Nanobody replacements against a Mycolicibacterium AraC/XylS-type domain

The surface covered by the nanobody was a largely helical face of an HTH AraC/XylS-type domain-containing protein from Mycolicibacterium, where exposed hydrophobic side chains lay among charged and polar ones. All structures and changes in binding described here were computed, not measured.

Target sequence: MNSLLHLQPSNYHGDFVRPSERATLRVVRDAIEYIDAHLAEPLTMKTIANNIHMSIRSIQQGFRTQLGVTPIAYVRERRLVRVHDELADALPSDGAKVTAIATRWGFAHLGSFAAEYRKRWGESPSETLRR

Starting nanobody: QVQLVESGGGLVQAGGSLKVSCAASGRIKFINVMAWFRQAPGKEREFVSGITDDENTEYADSVKGRFTISRDNTKNTVSLQMDSLKPEDTAVYYCAASHVPARTWSIVQLYEYWGQGTQVTVSS

Numbering runs sequentially along each chain and follows no antibody scheme. The binder's CDR3 supplied most of the starting interface, reaching from target V28, I32 and E33, across Q66 and L67, to Y74, R78, V81 and W121. From CDR1, R27 and F30 met target A88 and W121, respectively. Each candidate was made from the best design so far, the parent, and compared with it. All replacements were in the binder.

1. L110D+E112T changed two CDR3 residues: L110 had rested against target I32, L67 and Y74, and E112 had formed a salt bridge with target R78. Predicted affinity was lower. No reliable pose emerged, but putting a carboxylate in a hydrophobic patch was probably costly, although its effect could not be separated from that of E112T.

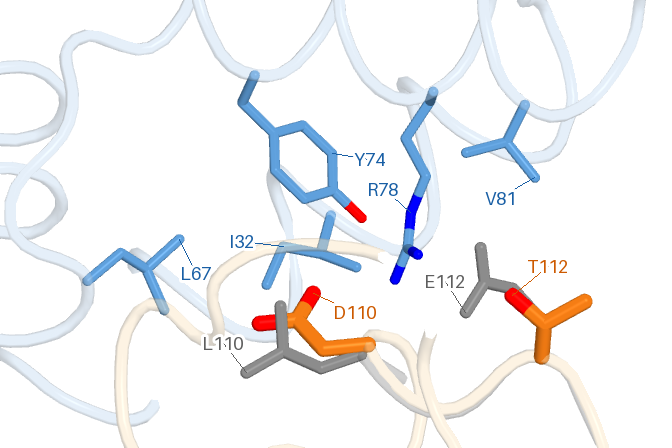
L110D+E112T laid onto the parent's pose near target I32, L67, Y74 and R78, with old side chains gray, new ones orange and target residues blue. Here and below, any dashes link polar atoms that lie close in one sampled model; the text follows the consensus of the predictions, so the two can differ.

2. T104N+E112R replaced a threonine hydrogen-bonded to target Q66 and reversed the charge facing target R78. The calculation strongly favored this candidate, which became the parent. N104 retained hydrogen bonding to Q66 and also packed against it, R112 formed a salt bridge with target D85 despite the nearby target R82, and binder A102 gained contact with target L67. Either the snugger amide or the new charge pair could have driven the gain.

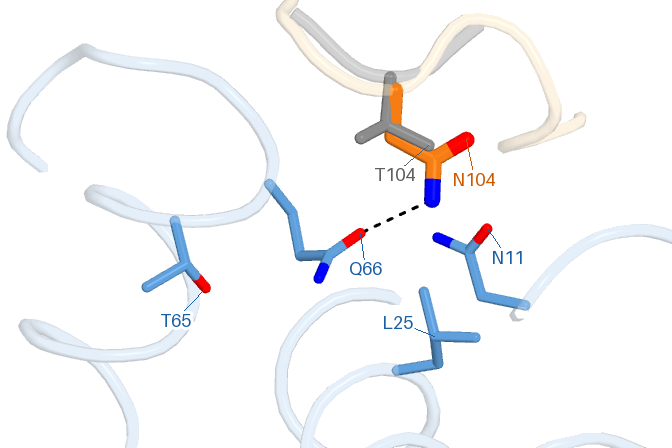
T104N beside target L25, T65 and Q66.

3. N104Y+R112Q exchanged the asparagine on target Q66 and the arginine paired with target D85. It underperformed by a wide margin in silico and could not be placed with confidence. A tyrosine ring may have been too bulky for the asparagine's niche, though the charge at 112 was removed at the same time.

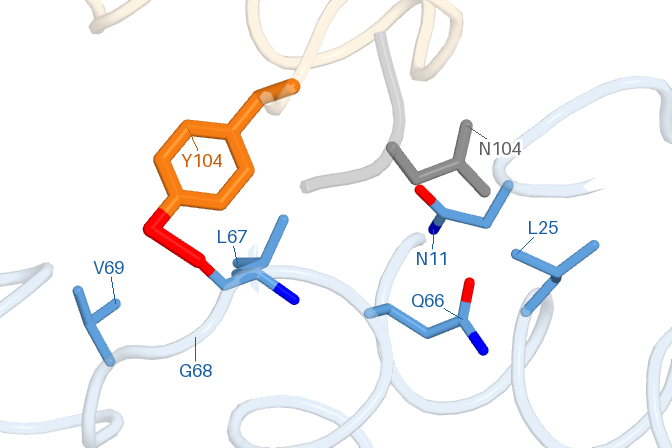
N104Y with target L25, Q66, L67 and G68.

4. S106A+L110V trimmed a CDR3 serine without a steady target contact and the leucine lying on target I32 and L67. Predicted affinity was higher, and both replacements were carried forward. A106 still had no steady partner, V110 only grazed target I32, L67 and R78, and binder V100 picked up packing against target E77. Smaller side chains may have let the loop settle better, but the contacts offered no clear explanation.

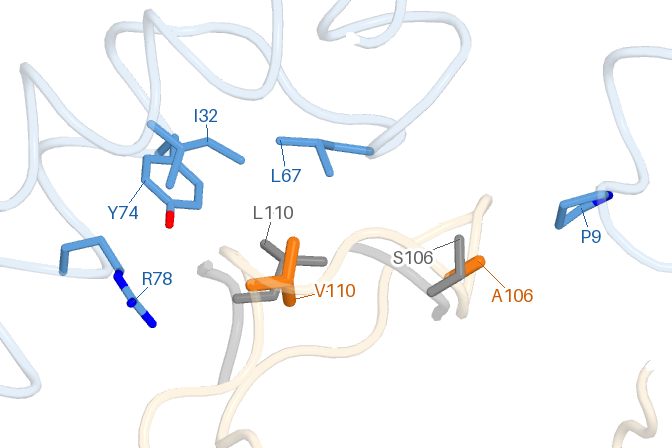
S106A+L110V with target I32, L67, Y74 and R78.

5. E58Q+H99Y altered a CDR2 glutamate outside the interface and a CDR3 histidine set against target V81 and W121. The calculation showed no real preference, so the parent stayed. Y99 reproduced that packing and the backbone hydrogen bond to target R120, suggesting that either ring fitted, although binder F30 lost touch with target H84.

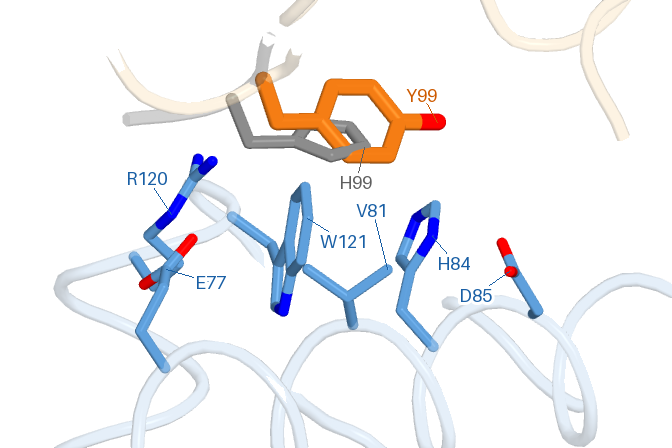
H99Y beside target V81, R120 and W121.

6. F30L+N32K lay in CDR1, where F30 had touched target H84 and W121 and N32 had no consistent partner. Predicted affinity was essentially unchanged, and neither was kept. L30 still covered W121, and its backbone hydrogen-bonded to target R120, while K32 remained unengaged. An aliphatic side chain could apparently stand in for the ring.

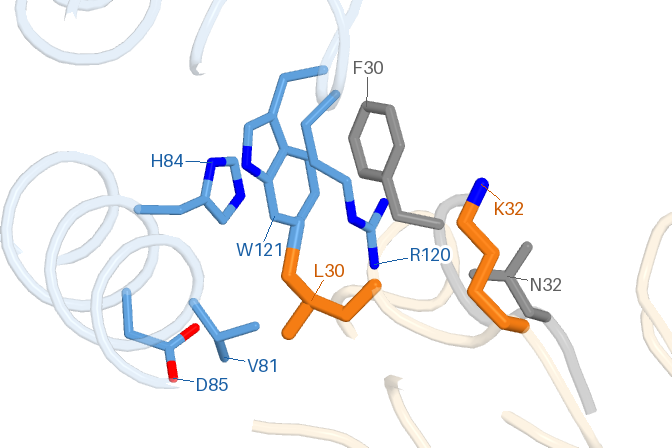
F30L+N32K near target H84, R120 and W121.

7. Y59L+V100G changed a CDR2 tyrosine with no steady target contact and removed the CDR3 side chain resting on target E77. The pair was heavily disfavored by the calculation, and no dependable pose remained. Glycine would both remove packing and loosen the loop, though losing Y59 might also have disturbed the nanobody's own fold.

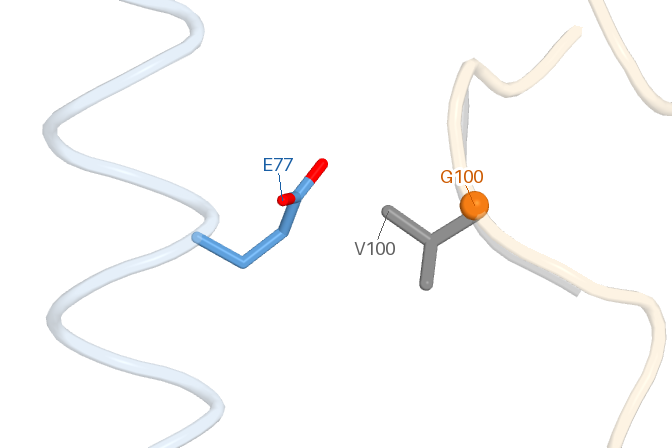
V100G laid onto the parent's pose beside target E77.

8. H99Y+A102P replaced the histidine on target V81 and W121 and the alanine on target L67. This candidate underperformed in silico. Y99 kept its packing but lacked the backbone bond to target R120, and P102 merely brushed target Q66 and L67. Because H99Y had been tolerated in candidate 5, the likelier cause was proline restricting the CDR3 backbone.

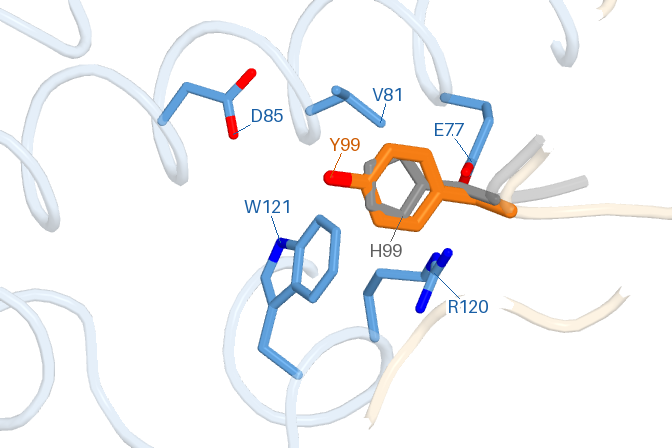
H99Y with target V81, D85, R120 and W121.

9. In P101A+R103N, the proline had only skimmed target L67, while the arginine had hydrogen-bonded to the backbone of target R64 and Q66 and lain across L67 and G68. The candidate roughly matched the parent in silico and was not adopted. N103 preserved those bonds, also bonded to the backbone of target T65, and packed against Q66 and L67. Positive charge therefore seemed dispensable here.

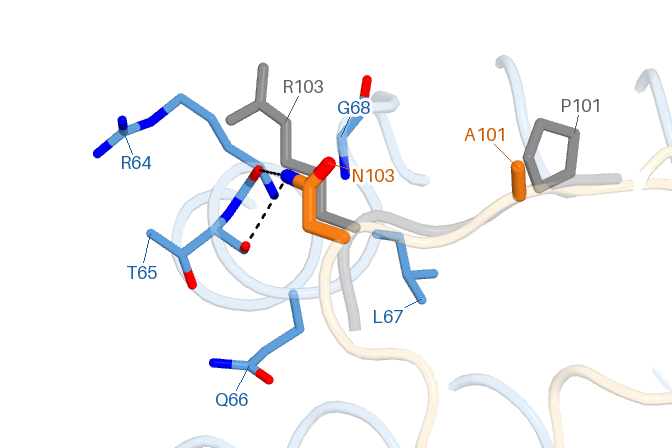
P101A+R103N along target R64 through G68.

10. F30Q+R103L put a polar residue where phenylalanine had met target H84 and W121, and a hydrophobic one where arginine had bonded to the backbone of target R64. Predicted affinity was much lower. In a shifted pose, Q30 engaged target R120 instead of W121, and L103 kept the backbone pairing with target Q66 but lost the bond to R64. Each gave up a contact that the tolerated L30 and N103 had preserved, so both may have contributed.

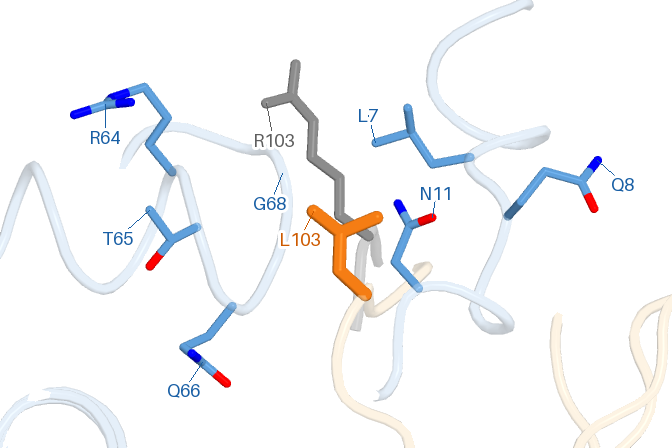
R103L beside target R64, T65, Q66 and G68.

11. R27Y+E58G replaced the CDR1 arginine that touched target A88, near the like-charged target R131, and the unengaged CDR2 glutamate. Predicted affinity hardly moved, and the parent was retained. Y27 lay against target H84 and A88 and hydrogen-bonded to target E123. Binder V100 reached target Y74, but binder F30 lost H84, so gains and losses may have cancelled.

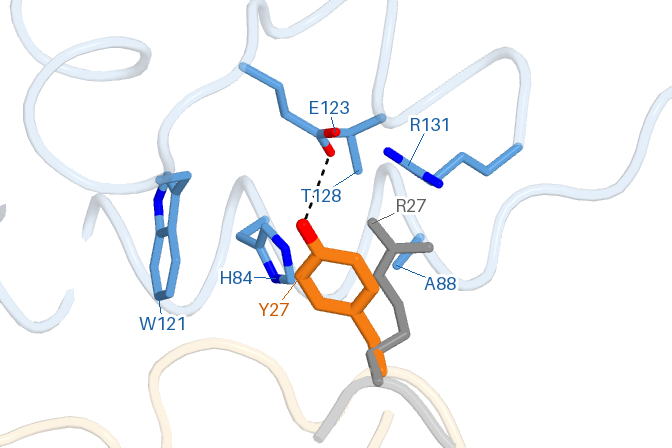
R27Y among target H84, A88, E123 and R131.

12. A102W+V110M enlarged the alanine on target L67 and the valine lightly touching target I32, L67 and R78. The calculation strongly disfavored it. W102 spread over target L67, V69, Y74 and E77, and M110 over I32, L67 and Y74. However, the pose moved, binder H99 lost its backbone bond to target R120, and binder R103 switched its backbone pairing from target Q66 to L67. The added bulk probably pushed the loop out of register.

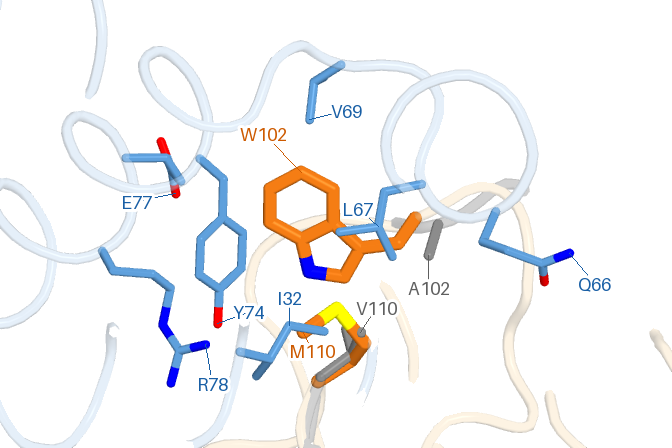
A102W+V110M with target I32, L67, V69, Y74 and E77.

13. N104S+R112S shortened the asparagine on target Q66 and the arginine that touched target V81 and paired with target D85. Predicted affinity was far lower, with no trustworthy pose to inspect. Serine may have been too short to maintain the packing at either site.

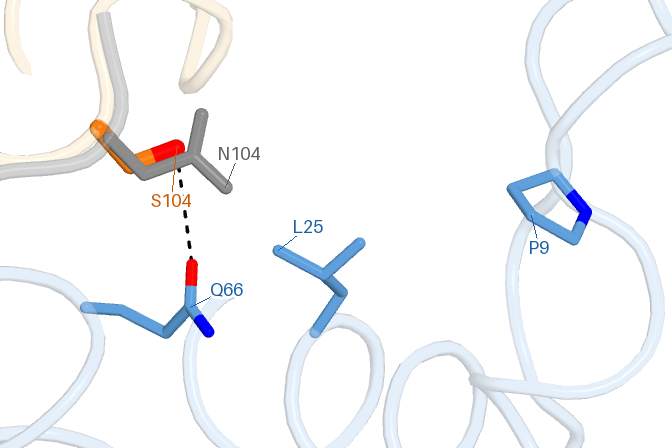
N104S with target P9, L25 and Q66.

14. F30L+I107M changed the ring on target H84 and W121 and the CDR3 isoleucine on target L25 and Q66. The combination was disfavored by the calculation. L30 held W121, while M107 lay against target L25, V28 and I32. The pose shifted: binder R27 gained a salt bridge to target D89, but H99 left target W121 and Q109 lost its bond to target E33. Since F30L had been tolerated in candidate 6, the longer, unbranched methionine was the likelier cause.

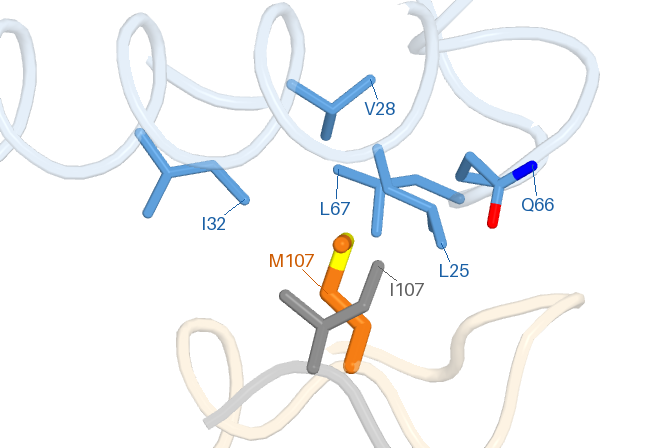
I107M beside target L25, V28, I32 and Q66.

15. V100L+R112Q lengthened the valine on target E77 and neutralized the arginine paired with target D85, close to target R82. It outperformed the parent in silico and took its place. The pose shifted, bringing L100 onto target Y74 and Q112 onto target R78, while binder F30 left target H84. Hydrophobic packing and relief of repulsion from R82 could each have helped. The salt bridge appeared dispensable, which pointed toward N104Y as the problem in candidate 3.

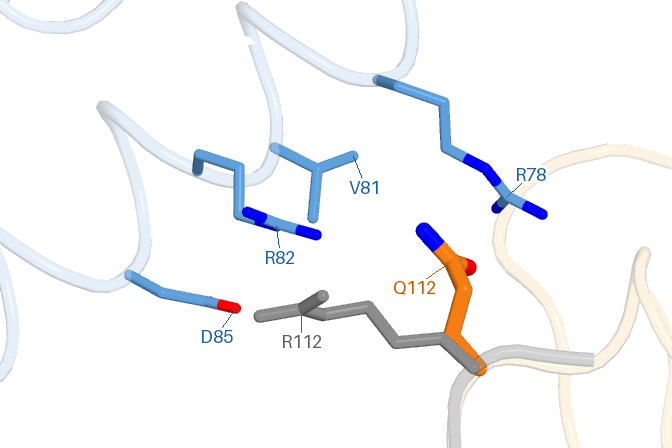
R112Q among target R78, V81, R82 and D85.

16. H99Y+A102P was applied to the new parent, in which H99 still lay on target V81 and W121 and A102 on target L67. Predicted affinity came out lower. Y99 added packing against target R120, and contacts appeared elsewhere, but P102 made only glancing contact with target Q66 and L67. As in candidate 8, proline seemed a poor substitute for the well-seated alanine.

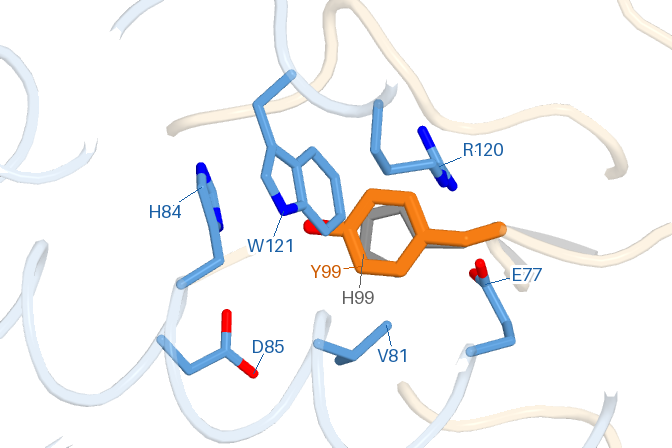
H99Y near target V81, H84, R120 and W121.

17. N104T+Q109E replaced the asparagine on target Q66 and a glutamine that lay along target R29, I32 and E33, hydrogen-bonding to E33. The candidate underperformed markedly in silico. In an altered pose, T104 kept the hydrogen bonds to Q66 without the packing, and binder A102 left target L67. E109 gained a salt bridge with R29, but its bond to E33 gave way to neighboring negative charges. Either replacement could have been responsible.

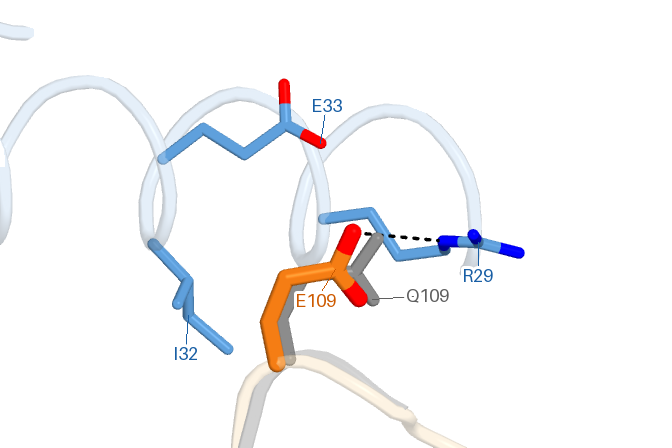
Q109E beside target R29, I32 and E33.

The best design overall was candidate 15, which carried V100L+T104N+S106A+L110V+E112Q relative to the start. Its predicted affinity was far higher than the starting nanobody's, and its interface was modelled with moderate confidence.

Final nanobody: QVQLVESGGGLVQAGGSLKVSCAASGRIKFINVMAWFRQAPGKEREFVSGITDDENTEYADSVKGRFTISRDNTKNTVSLQMDSLKPEDTAVYYCAASHLPARNWAIVQVYQYWGQGTQVTVSS

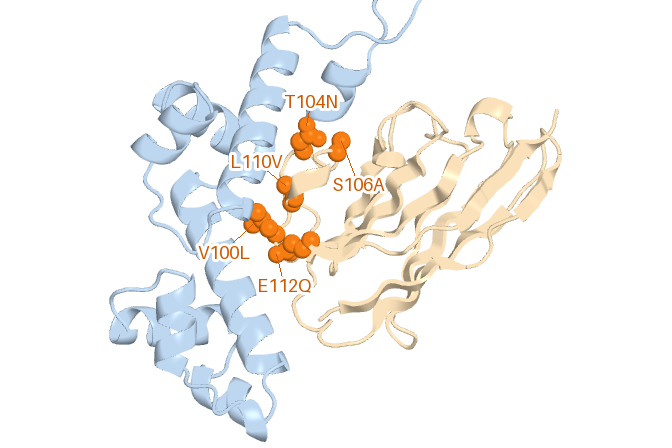
The whole final complex, with the target pale blue, the binder pale orange and side chains that differ from the start as orange spheres.

The predictions favored a CDR3 whose backbone at 103 and 104 paired with target Q66, although the paired replacements made each single-position preference an inference. Asparagine suited 104, and every candidate that removed it fared far worse. Arginine or asparagine served at 103, and a small alanine at 102 fitted target L67. Moderately sized hydrophobic residues flanked this stretch: leucine at 100 on target Y74, isoleucine at 107 on target L25, and valine at 110. Glutamine suited 109 beside target E33 and 112 beside target R78. Target W121 was best met by a ring at binder 99 and a hydrophobic side chain at binder 30. At the rim of the final model, binder R27 paired with target D89 and binder Y113 hydrogen-bonded to target D85.

The calculation disfavored candidates with an acid at 109 or 110, glycine at 100, proline at 102, methionine at 107, added bulk at 102 and 110 together, or glutamine at 30 combined with leucine at 103. Extra contacts alone did not raise predicted affinity; keeping the loop seated on target Q66 and L67 appeared to matter more.